User: Which surface does this antibody Fv cover on the J domain of APJ1, from Saccharomyces cerevisiae?

Target: NTSLYDSLNVTAAASTSEIKKAYRNAALKYHPDKNNHTEESKRKFQEICQAYEILKDNRLRALYDQYGTT

Starting Fv: VH: EVQLVESGGGLVQPGGSLRLSCAASGYTFKYYQIHWVRQAPGKGLEWVGMISMYDLTTRFNPNFKDRFTISADTSKNTAYLQMNSLRAEDTAVYYCATSQPPFPVFYYWGQGTLVTVSS VL: DIQMTQSPSSLSASVGDRVTITCKSSQSIYDSDFDINFLAWYQQKPGKAPKLLIYWANILQSGVPSRFSGSGSGTDFTLTISSLQPEDFATYYCQQSRSYPLTFGQGTKVEIK

Co-folded model of the target and the binder:
Amino acid sequence: NTSLYDSLNVTAAASTSEIKKAYRNAALKYHPDKNNHTEESKRKFQEICQAYEILKDNRLRALYDQYGTT
Amino acid sequence: EVQLVESGGGLVQPGGSLRLSCAASGYTFKYYQIHWVRQAPGKGLEWVGMISMYDLTTRFNPNFKDRFTISADTSKNTAYLQMNSLRAEDTAVYYCATSQPPFPVFYYWGQGTLVTVSS
Amino acid sequence: DIQMTQSPSSLSASVGDRVTITCKSSQSIYDSDFDINFLAWYQQKPGKAPKLLIYWANILQSGVPSRFSGSGSGTDFTLTISSLQPEDFATYYCQQSRSYPLTFGQGTKVEIK
């Protein structure tokens, strides 16, 4: 239910600005180039990107909050 | 280990068409974009456009919107630049480059392919 | 469109010199929600594709020597090479990614005496 928010280390109450800042911080932390291209860093980076693609869009976010999917 | 290889460049007459390919390899995740950047001889860099390899969204430099299109075959990790109505000023080395989230920063570049538009 | 203007267009310097290249954007490329200045610096050697040096104005790309640094905010940005080396002979470009179309500065050619 909150897995996308957990991927960005924010709560479901996060503002758009909080989500953007969390995304920037998470992307820096898990970027494969900064983490020796390990499989864990690539997987984590994909999770962060997927989370942001949904949570950045107000309509997709509303669908996710209501149904747990998009 | 990410590699980009452009192909399809060559000599073409004014008014002609040419399709360039950019084959990407070494990627293990799906959230990336392929951008086309060109450089006329002795000149600087000019962004042409991009395609997202995830959702196929495109963006173009307005200078090219009526003559160039970008497409992709995601099963081959390959993007294409279709250039129509070519002019002499389109003579350039055409690079492809990748960006990854969060923003269009060109981490990897291909070697470039030369397009010469001349009578 | 956001225009990017570099200074100088070219320079000659000796090995060991401190080199400063500036880049100005026609409007701010800072995003307060992300807290990012959307500026990158690239190095291009003759006959080669550009190579990323710095992104987000001041973050050094992996594998780039620490003599390269970036600074600035808003509209005014600087690339600094603290001690120029022979392999730094190249043309340097800034690039904004705040808004489409993406745009590059016109380039700064650095020649080693």
């Amino acid at each position: 239910n909150t897995s996308l928010y957990d991927s960005l280390n924010v709560t479901a109450a996060a503002s758009t600005s909080e989500i953007k800042k969390a995304y920037r911080n998470a992307a820096l932390k898990y970027h494969p180039d900064k983490n020796n291209h390990t499989e864990e860093s690539k997987r984590k980076f994909q999770e962060i990107c997927q989370a942001y693609e949904i949570l950045k869009d107000n309509r997709l976010r509303a669908l996710y909050d209501q149904y747990g999917t998009t | 280990e990410v590699q980009l290889v452009e192909s399809g460049g060559g000599l073409v007459q004014p008014g002609g068409s040419l399709r360039l390919s950019c084959a990407a390899s070494g990627y293990t995740f799906k959230y990336y974009q392929i951008h086309w950047v060109r450089q006329a001889p002795g000149k600087g860099l000019e962004w042409v456009g991009m395609i997202s390899m995830y959702d196929l969204t495109t963006r173009f430099n307005p200078n090219f919107k009526d003559r160039f299109t970008i497409s992709a075959d995601t099963s081959k990790n390959t993007a294409y630049l279709q250039m129509n109505s070519l002019r002499a000023e389109d003579t350039a080395v055409y690079y492809c480059a990748t960006s990854q989230p969060p923003f269009p920063v060109f981490y990897y570049w291909g070697q470039g392919t030369l397009v010469t538009v001349s009578s | 469109d956001i225009q990017m203007t570099q200074s100088p267009s070219s320079l000659s310097a000796s090995v060991g010199d401190r080199v400063t290249i500036t880049c100005k954007s026609s409007q701010s490329i800072y995003d307060s929600d992300f807290d990012i200045n959307f500026l990158a610096w690239y190095q291009q050697k003759p006959g080669k594709a550009p190579k990323l040096l710095i992104y987000w104005a001041n973050i050094l790309q992996s594998g780039v020597p620490s003599r390269f640094s970036g600074s600035g905010s808003g509209t005014d940005f600087t690339l600094t090479i603290s001690s120029l080396q022979p392999e730094d002979f190249a043309t340097y470009y800034c690039q904004q990614s705040r808004s489409y179309p993406l745009t590059f500065g016109q380039g700064t050619k650095v020649e080693i005496k």

Model: It covers a largely helical surface, running from a basic stretch around target K20 and R24, past H31 and D33, to F45 through E53. All structures and binding outcomes here come from computation, and none from experiment. Numbering is sequential along each chain, with no antibody scheme, and residues without a chain label are the target's. Each candidate is compared with the reference, the best design so far, initially the starting Fv.

User: Is F to L at light-chain position 34 likely to harm binding?

Model: Yes, the predicted harm is large. Light-chain F34, in CDR-L1, rests against K20 and Y52, and with leucine the model cannot place the antibody reliably. A smaller, branched side chain may be a poor replacement for the flat ring. The reference stands.

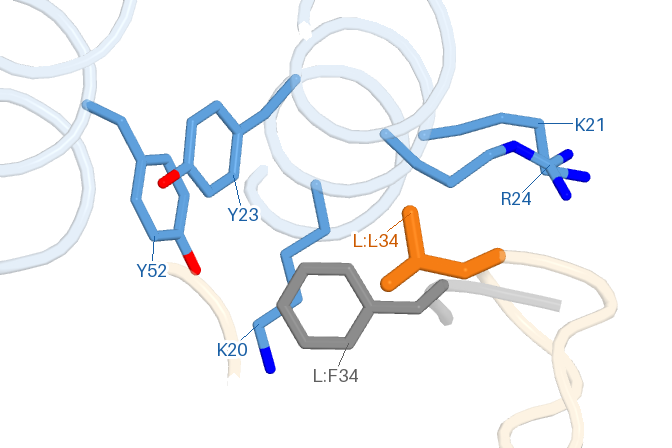
Light-chain F to L at position 34, overlaid on the reference pose near target K20 and Y52, with the old side chain gray, the new one orange and target residues blue. Each close-up shows one of several predicted models, with close polar atoms joined by dashes; only those that persist from model to model count as bonds in the text.

User: Suppose I introduce Y to W at heavy-chain position 108. What happens to binding?

Model: Predicted binding stays put. This CDR-H3 tyrosine hydrogen-bonds to target D33, which tryptophan only grazes, and light-chain D33 also loses its hydrogen bond to S17. Neither bond seems essential, but tyrosine stays.

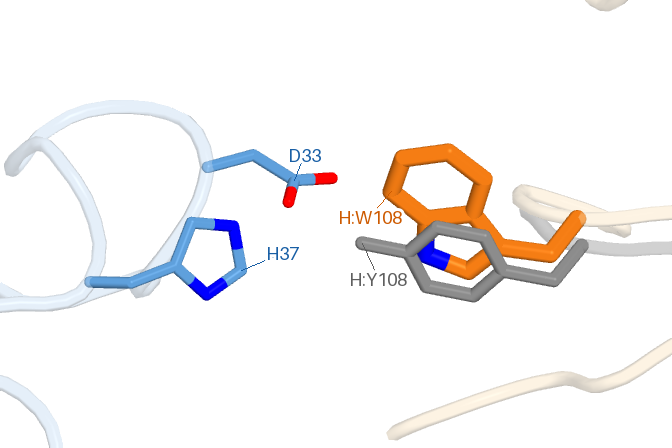
Heavy-chain Y to W at position 108, with target D33 and H37.

User: How does P to K at heavy-chain position 101 change binding?

Model: It leaves modelled binding about as is. The CDR-H3 proline sits against C49, while lysine forms a salt bridge with E53 but also approaches K56. Attraction and repulsion may cancel, and the substitution is not kept.

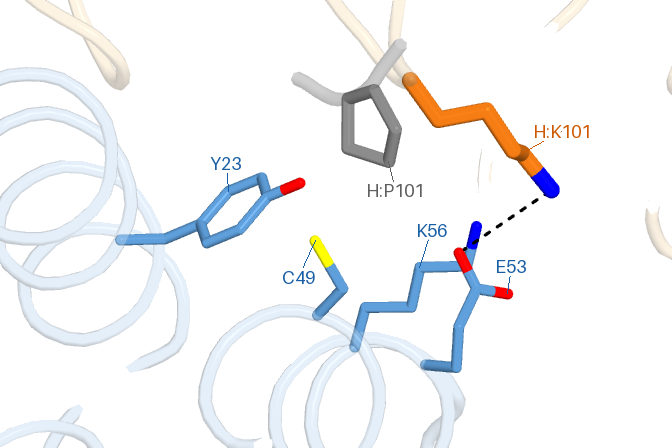
Heavy-chain P to K at position 101, with target C49, E53 and K56.

User: Does F to S at light-chain position 34 make the association less stable?

Model: Yes, it is predicted to be less stable, though the drop is smaller than with leucine. The ring that lay against K20 and Y52 is gone, and again no dependable pose emerges. Neither a small polar nor an aliphatic side chain seems to replace phenylalanine, which remains.

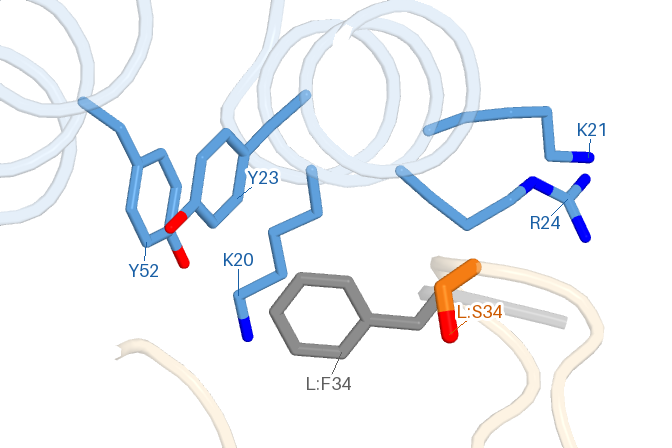
Light-chain F to S at position 34, overlaid on the reference pose near target K20 and Y52.

User: Is P to E at heavy-chain position 101 likely to be harmful?

Model: No, it is predicted to help, and this candidate becomes the reference. Proline's contact with C49 gives way to a hydrogen bond from the glutamate's backbone to Y23. Heavy-chain P102 gains contact with Y52, and heavy-chain F103 with Y23. The loop appears to seat better, though removing proline seems insufficient, since lysine brings no gain.

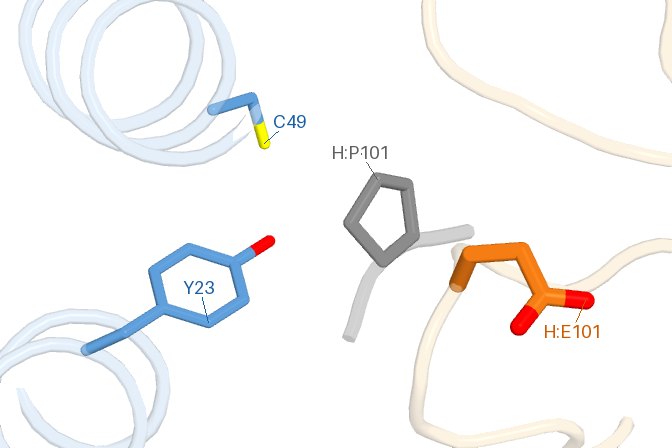
Heavy-chain P to E at position 101, with target Y23 and C49.

User: What happens to binding with Y to D at light-chain position 55?

Model: Predicted binding falls sharply. This framework tyrosine lies against K34 and hydrogen-bonds to it, whereas the aspartate version has no trustworthy pose. Aspartate could in principle pair with lysine, but probably lacks the ring's reach and packing surface. Tyrosine is retained.

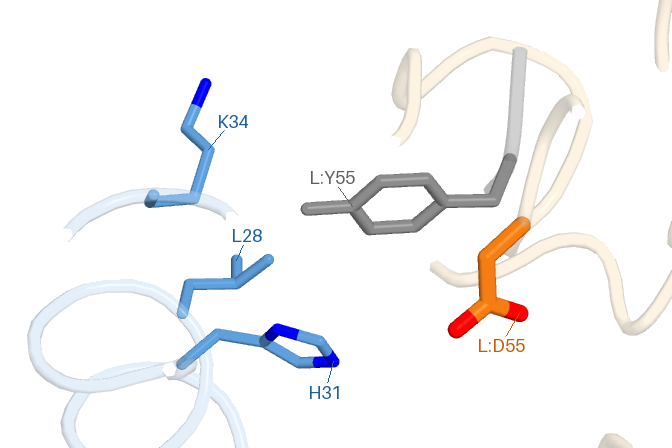
Light-chain Y to D at position 55, with target L28, H31 and K34.

User: Briefly, how does Y to N at heavy-chain position 54 affect binding?

Model: Computed binding is essentially unchanged. Both side chains at this CDR-H2 position only brush E53, so the ring probably contributes little. The reference stays the same.

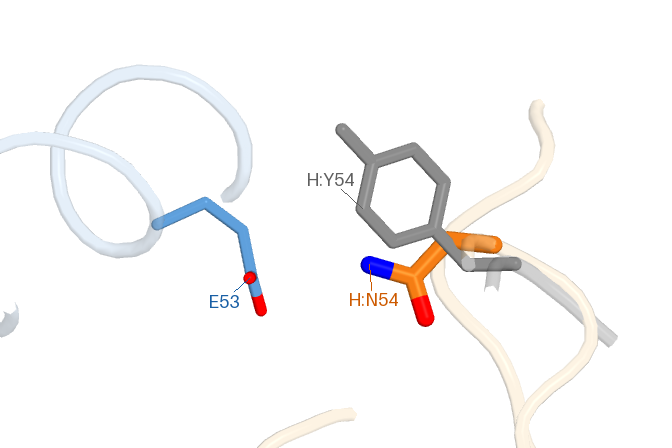
Heavy-chain Y to N at position 54, with target E53.

User: Does Y to F at heavy-chain position 107 destabilize the association?

Model: No, the modelled association becomes more stable, making this the new reference. The CDR-H3 tyrosine packs against H31, while phenylalanine only skims H31 and target D33. Heavy-chain E101 now meets Y52 and forms a salt bridge with K56, despite lying near the like-charged E53. Heavy-chain Y31, P102 and F103 lose contact with Q46, Y52 and Y23, respectively. Removing the hydroxyl may help indirectly, by letting the loop resettle.

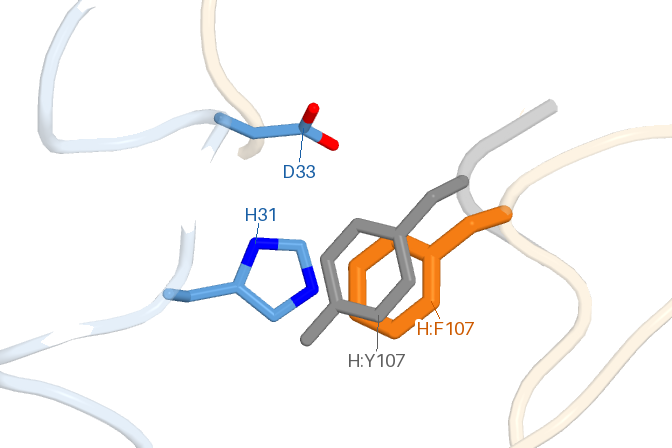
Heavy-chain Y to F at position 107, with target H31 and D33.

User: Is Q to L at heavy-chain position 100 likely to hurt binding?

Model: Yes, the expected loss is large, so glutamine stays. It rests on F45, and leucine keeps that contact and adds H31. Other aromatic contacts appear too, but heavy-chain E101 loses Y52 and its K56 salt bridge, and heavy-chain P102 leaves A27. The extra hydrophobic packing seems to come at the cost of CDR-H3's fit.

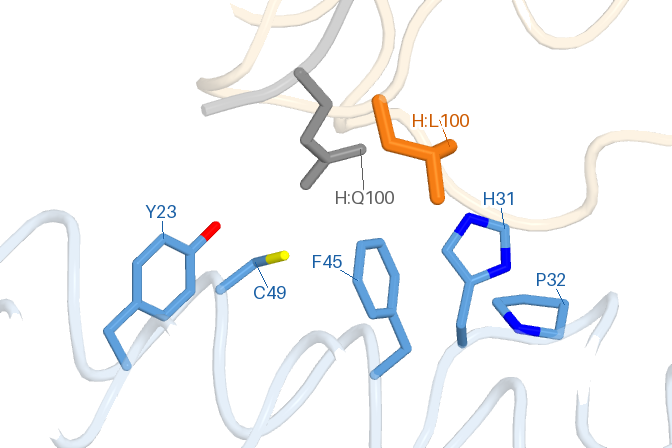
Heavy-chain Q to L at position 100, with target H31 and F45.

User: Suppose Y to N at heavy-chain position 54 goes into the current reference. What happens?

Model: Predicted binding again holds steady. Asparagine, like tyrosine, hardly reaches E53, and a new contact between heavy-chain F29 and Q46 brings no evident benefit. The reference is unchanged.

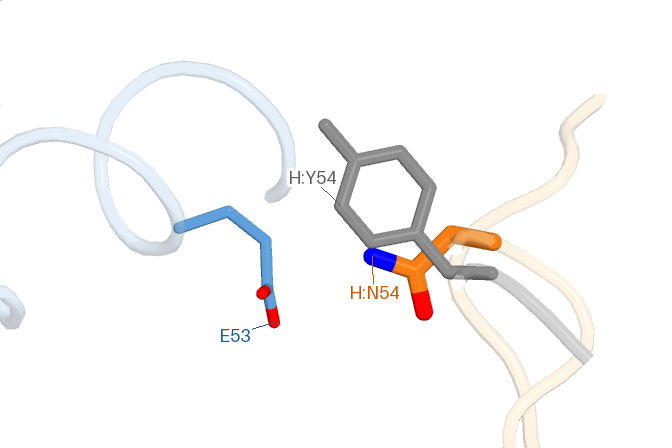
Heavy-chain Y to N at position 54, beside target E53.

User: How does F to L at heavy-chain position 29 change binding?

Model: It leaves computed binding much as it is. In CDR-H1, phenylalanine touches P32, K42 and F45, while leucine keeps only F45. A smaller hydrophobic side chain apparently suffices, though the candidate does not replace the reference.

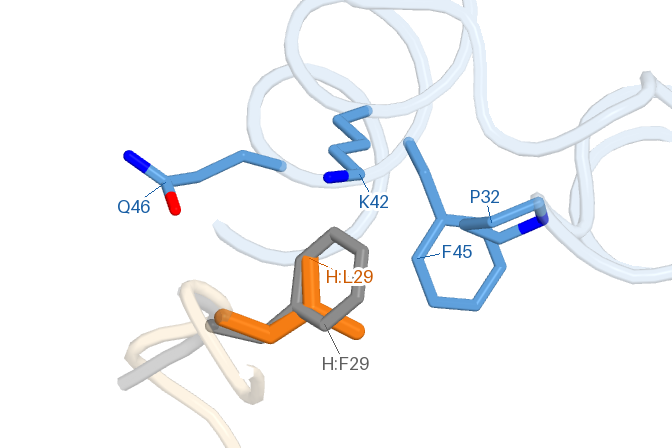
Heavy-chain F to L at position 29, with target P32, K42 and F45.

User: Does W to A at light-chain position 56 make the complex less stable?

Model: Yes, far less stable in the prediction, so tryptophan stays. Its broad CDR-L2 ring lies against R24 and L28, and alanine holds no lasting contact. Heavy-chain F103 shifts from H31 and F45 to L28, and heavy-chain E101 loses Y52. The tryptophan probably both covers its own patch and helps position CDR-H3.

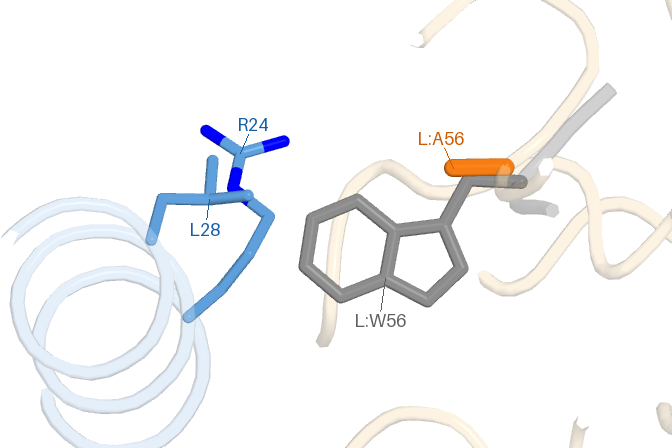
Light-chain W to A at position 56, with target R24 and L28.

User: Is D to T at heavy-chain position 55 likely to be harmful?

Model: No, it is predicted to be neutral and is not adopted. Neither side chain at this CDR-H2 position consistently touches the target. Light-chain S62 loses a hydrogen bond to the backbone of target D33, at no apparent cost.

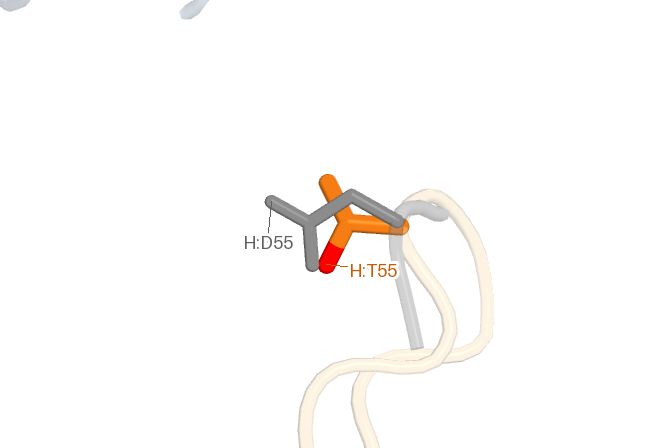
Heavy-chain D to T at position 55, with no target residue near enough to draw.

User: What happens with these heavy-chain substitutions together: F to L at position 29, Y to N at 54, D to T at 55 and P to G at 104?

Model: Predicted binding increases, and the whole set enters the reference. Heavy-chain L29 keeps P32 and F45 but drops K42, position 54 still grazes E53, and positions 55 and 104 make no stable contact before or after. These contacts do not explain the gain. Glycine might relax CDR-H3, and the other substitutions are neutral singly, but glycine is never tested alone and cannot take the credit.

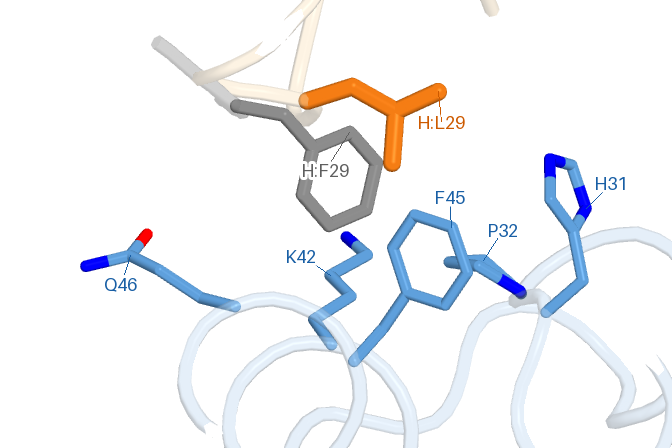
Heavy-chain F to L at position 29, with target P32, K42 and F45.

User: How does binding respond to heavy-chain T to D at position 28, Y to N at 31 and F to H at 107, plus light-chain I to V at 59?

Model: The combination severely erodes modelled binding and is dropped. Heavy-chain Y31 spans C49, Q50 and E53, whereas asparagine meets only Q46. The new aspartate just brushes Q46, histidine skims H31 and target D33 as phenylalanine does, and valine loses a faint touch on L28. Heavy-chain L29, E101 and P102 also lose F45, Y52 and A27, respectively. Losing the tyrosine ring is a plausible cause, but no substitution is isolated.

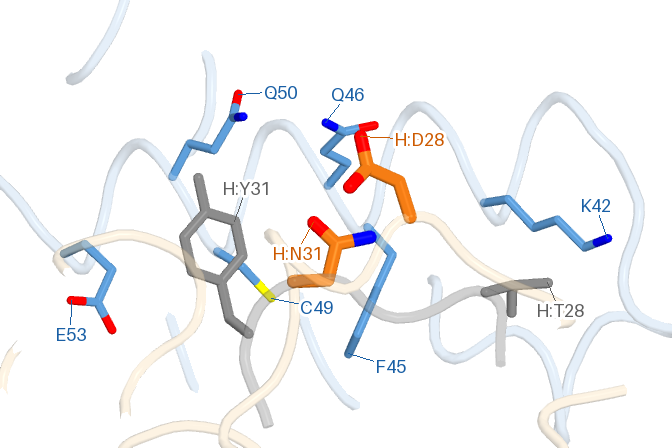
Heavy-chain Y to N at position 31 and T to D at 28, with target Q46, C49, Q50 and E53.

User: Does I to E at light-chain position 36 make the association less stable?

Model: Yes, the predicted drop is steep, and isoleucine stays. Glutamate preserves its packing against R24 and adds a salt bridge. However, light-chain D35 loses its own bridge to R24, and the backbones of light-chain S32 and D33 lose hydrogen bonds to K21. The added acid may compete with its neighbour and pull CDR-L1 out of place.

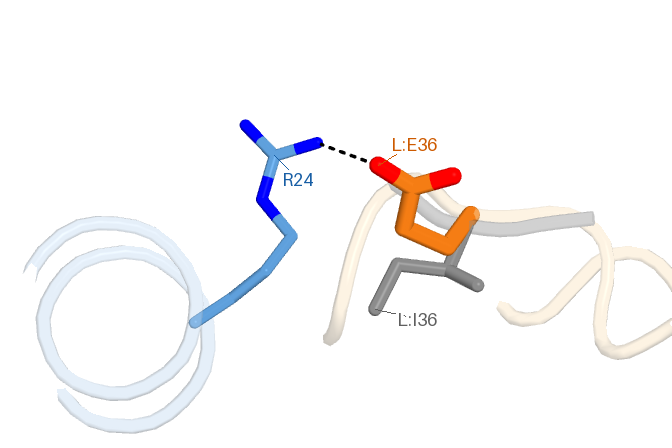
Light-chain I to E at position 36, with target R24.

User: Is S to G at light-chain position 32 likely to harm binding?

Model: No, the computed effect is neutral. The hydrogen bond to K21 comes from this residue's backbone, and glycine preserves it, so the side chain seems dispensable. The reference keeps serine.

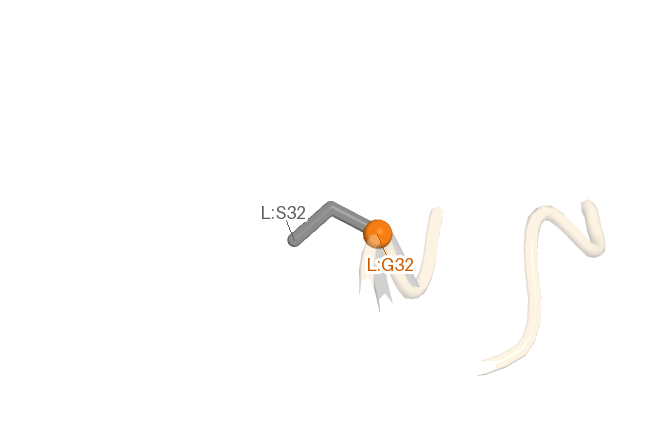
Light-chain S to G at position 32, with no target residue close enough to show.

User: What happens if I combine heavy-chain N to Q at position 54 with light-chain D to Y at 33, Y to R at 55 and W to Y at 56?

Model: Predicted binding decreases greatly, and the set is not kept. No reliable pose emerges, so only the old contacts are known. Light-chain D33 forms a salt bridge with K20, light-chain Y55 engages L28 and K34, and light-chain W56 covers R24 and L28, while heavy-chain N54 barely reaches E53. Removing an acid and adding arginine probably suits this basic surface poorly, but the blame cannot be divided.

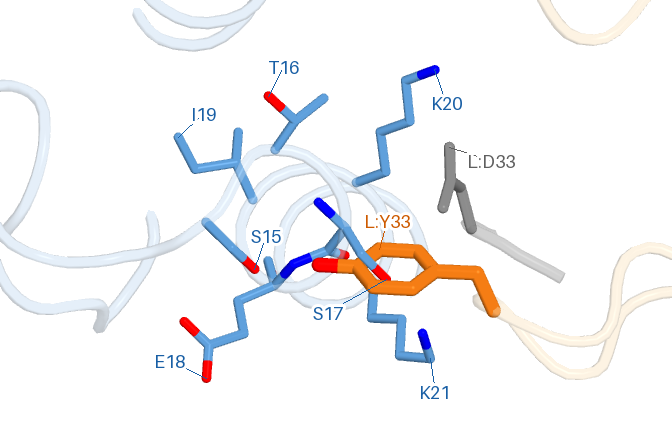
Light-chain D to Y at position 33, overlaid on the reference pose near target S17, K20 and K21.

User: Which design is best overall?

Model: The current reference, which is predicted to bind far better than the start, in a confidently modelled pose. Its substitutions are all heavy-chain: F to L at position 29, Y to N at 54, D to T at 55, P to E at 101, P to G at 104 and Y to F at 107.

Final Fv: VH: EVQLVESGGGLVQPGGSLRLSCAASGYTLKYYQIHWVRQAPGKGLEWVGMISMNTLTTRFNPNFKDRFTISADTSKNTAYLQMNSLRAEDTAVYYCATSQEPFGVFFYWGQGTLVTVSS VL: DIQMTQSPSSLSASVGDRVTITCKSSQSIYDSDFDINFLAWYQQKPGKAPKLLIYWANILQSGVPSRFSGSGSGTDFTLTISSLQPEDFATYYCQQSRSYPLTFGQGTKVEIK

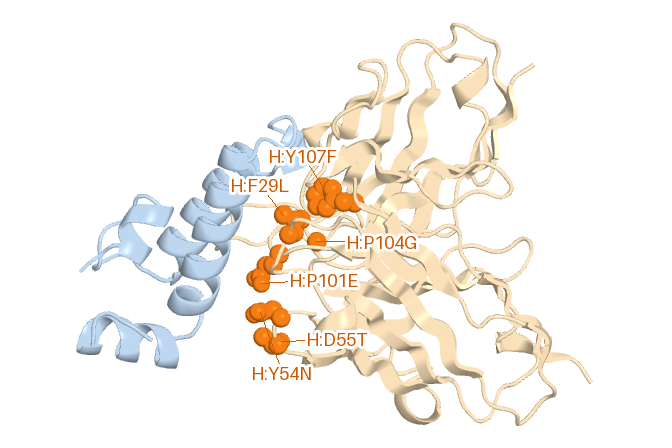
The whole final complex, with the target pale blue, the binder pale orange and side chains that differ from the start as orange spheres.

User: What does this target want from a binder?

Model: The predictions favor aromatic rings against its long basic side chains: light-chain F34 on K20, Y55 on K34 and L28, and W56 on R24 and L28. Nearby, light-chain D33 and D35 supply acids for K20 and R24, with hydrophobic I36 alongside.

On the heavy chain, they favor glutamine at 100 against F45, glutamate at 101 by Y52 and K56, and phenylalanine over tyrosine at 107. Heavy-chain P102 and F103 cover Y23, A27, H31 and F45, and heavy-chain Y31 covers C49, Q50 and E53, though none is varied alone. Heavy-chain 29 accepts either hydrophobic side chain tried, and heavy-chain 54, 55 and 108 and light-chain 32 tolerate their single substitutions.

The predictions argue against shrinking the light-chain aromatics, crowding another acid onto R24, or adding a contact that displaces those its neighbours already make.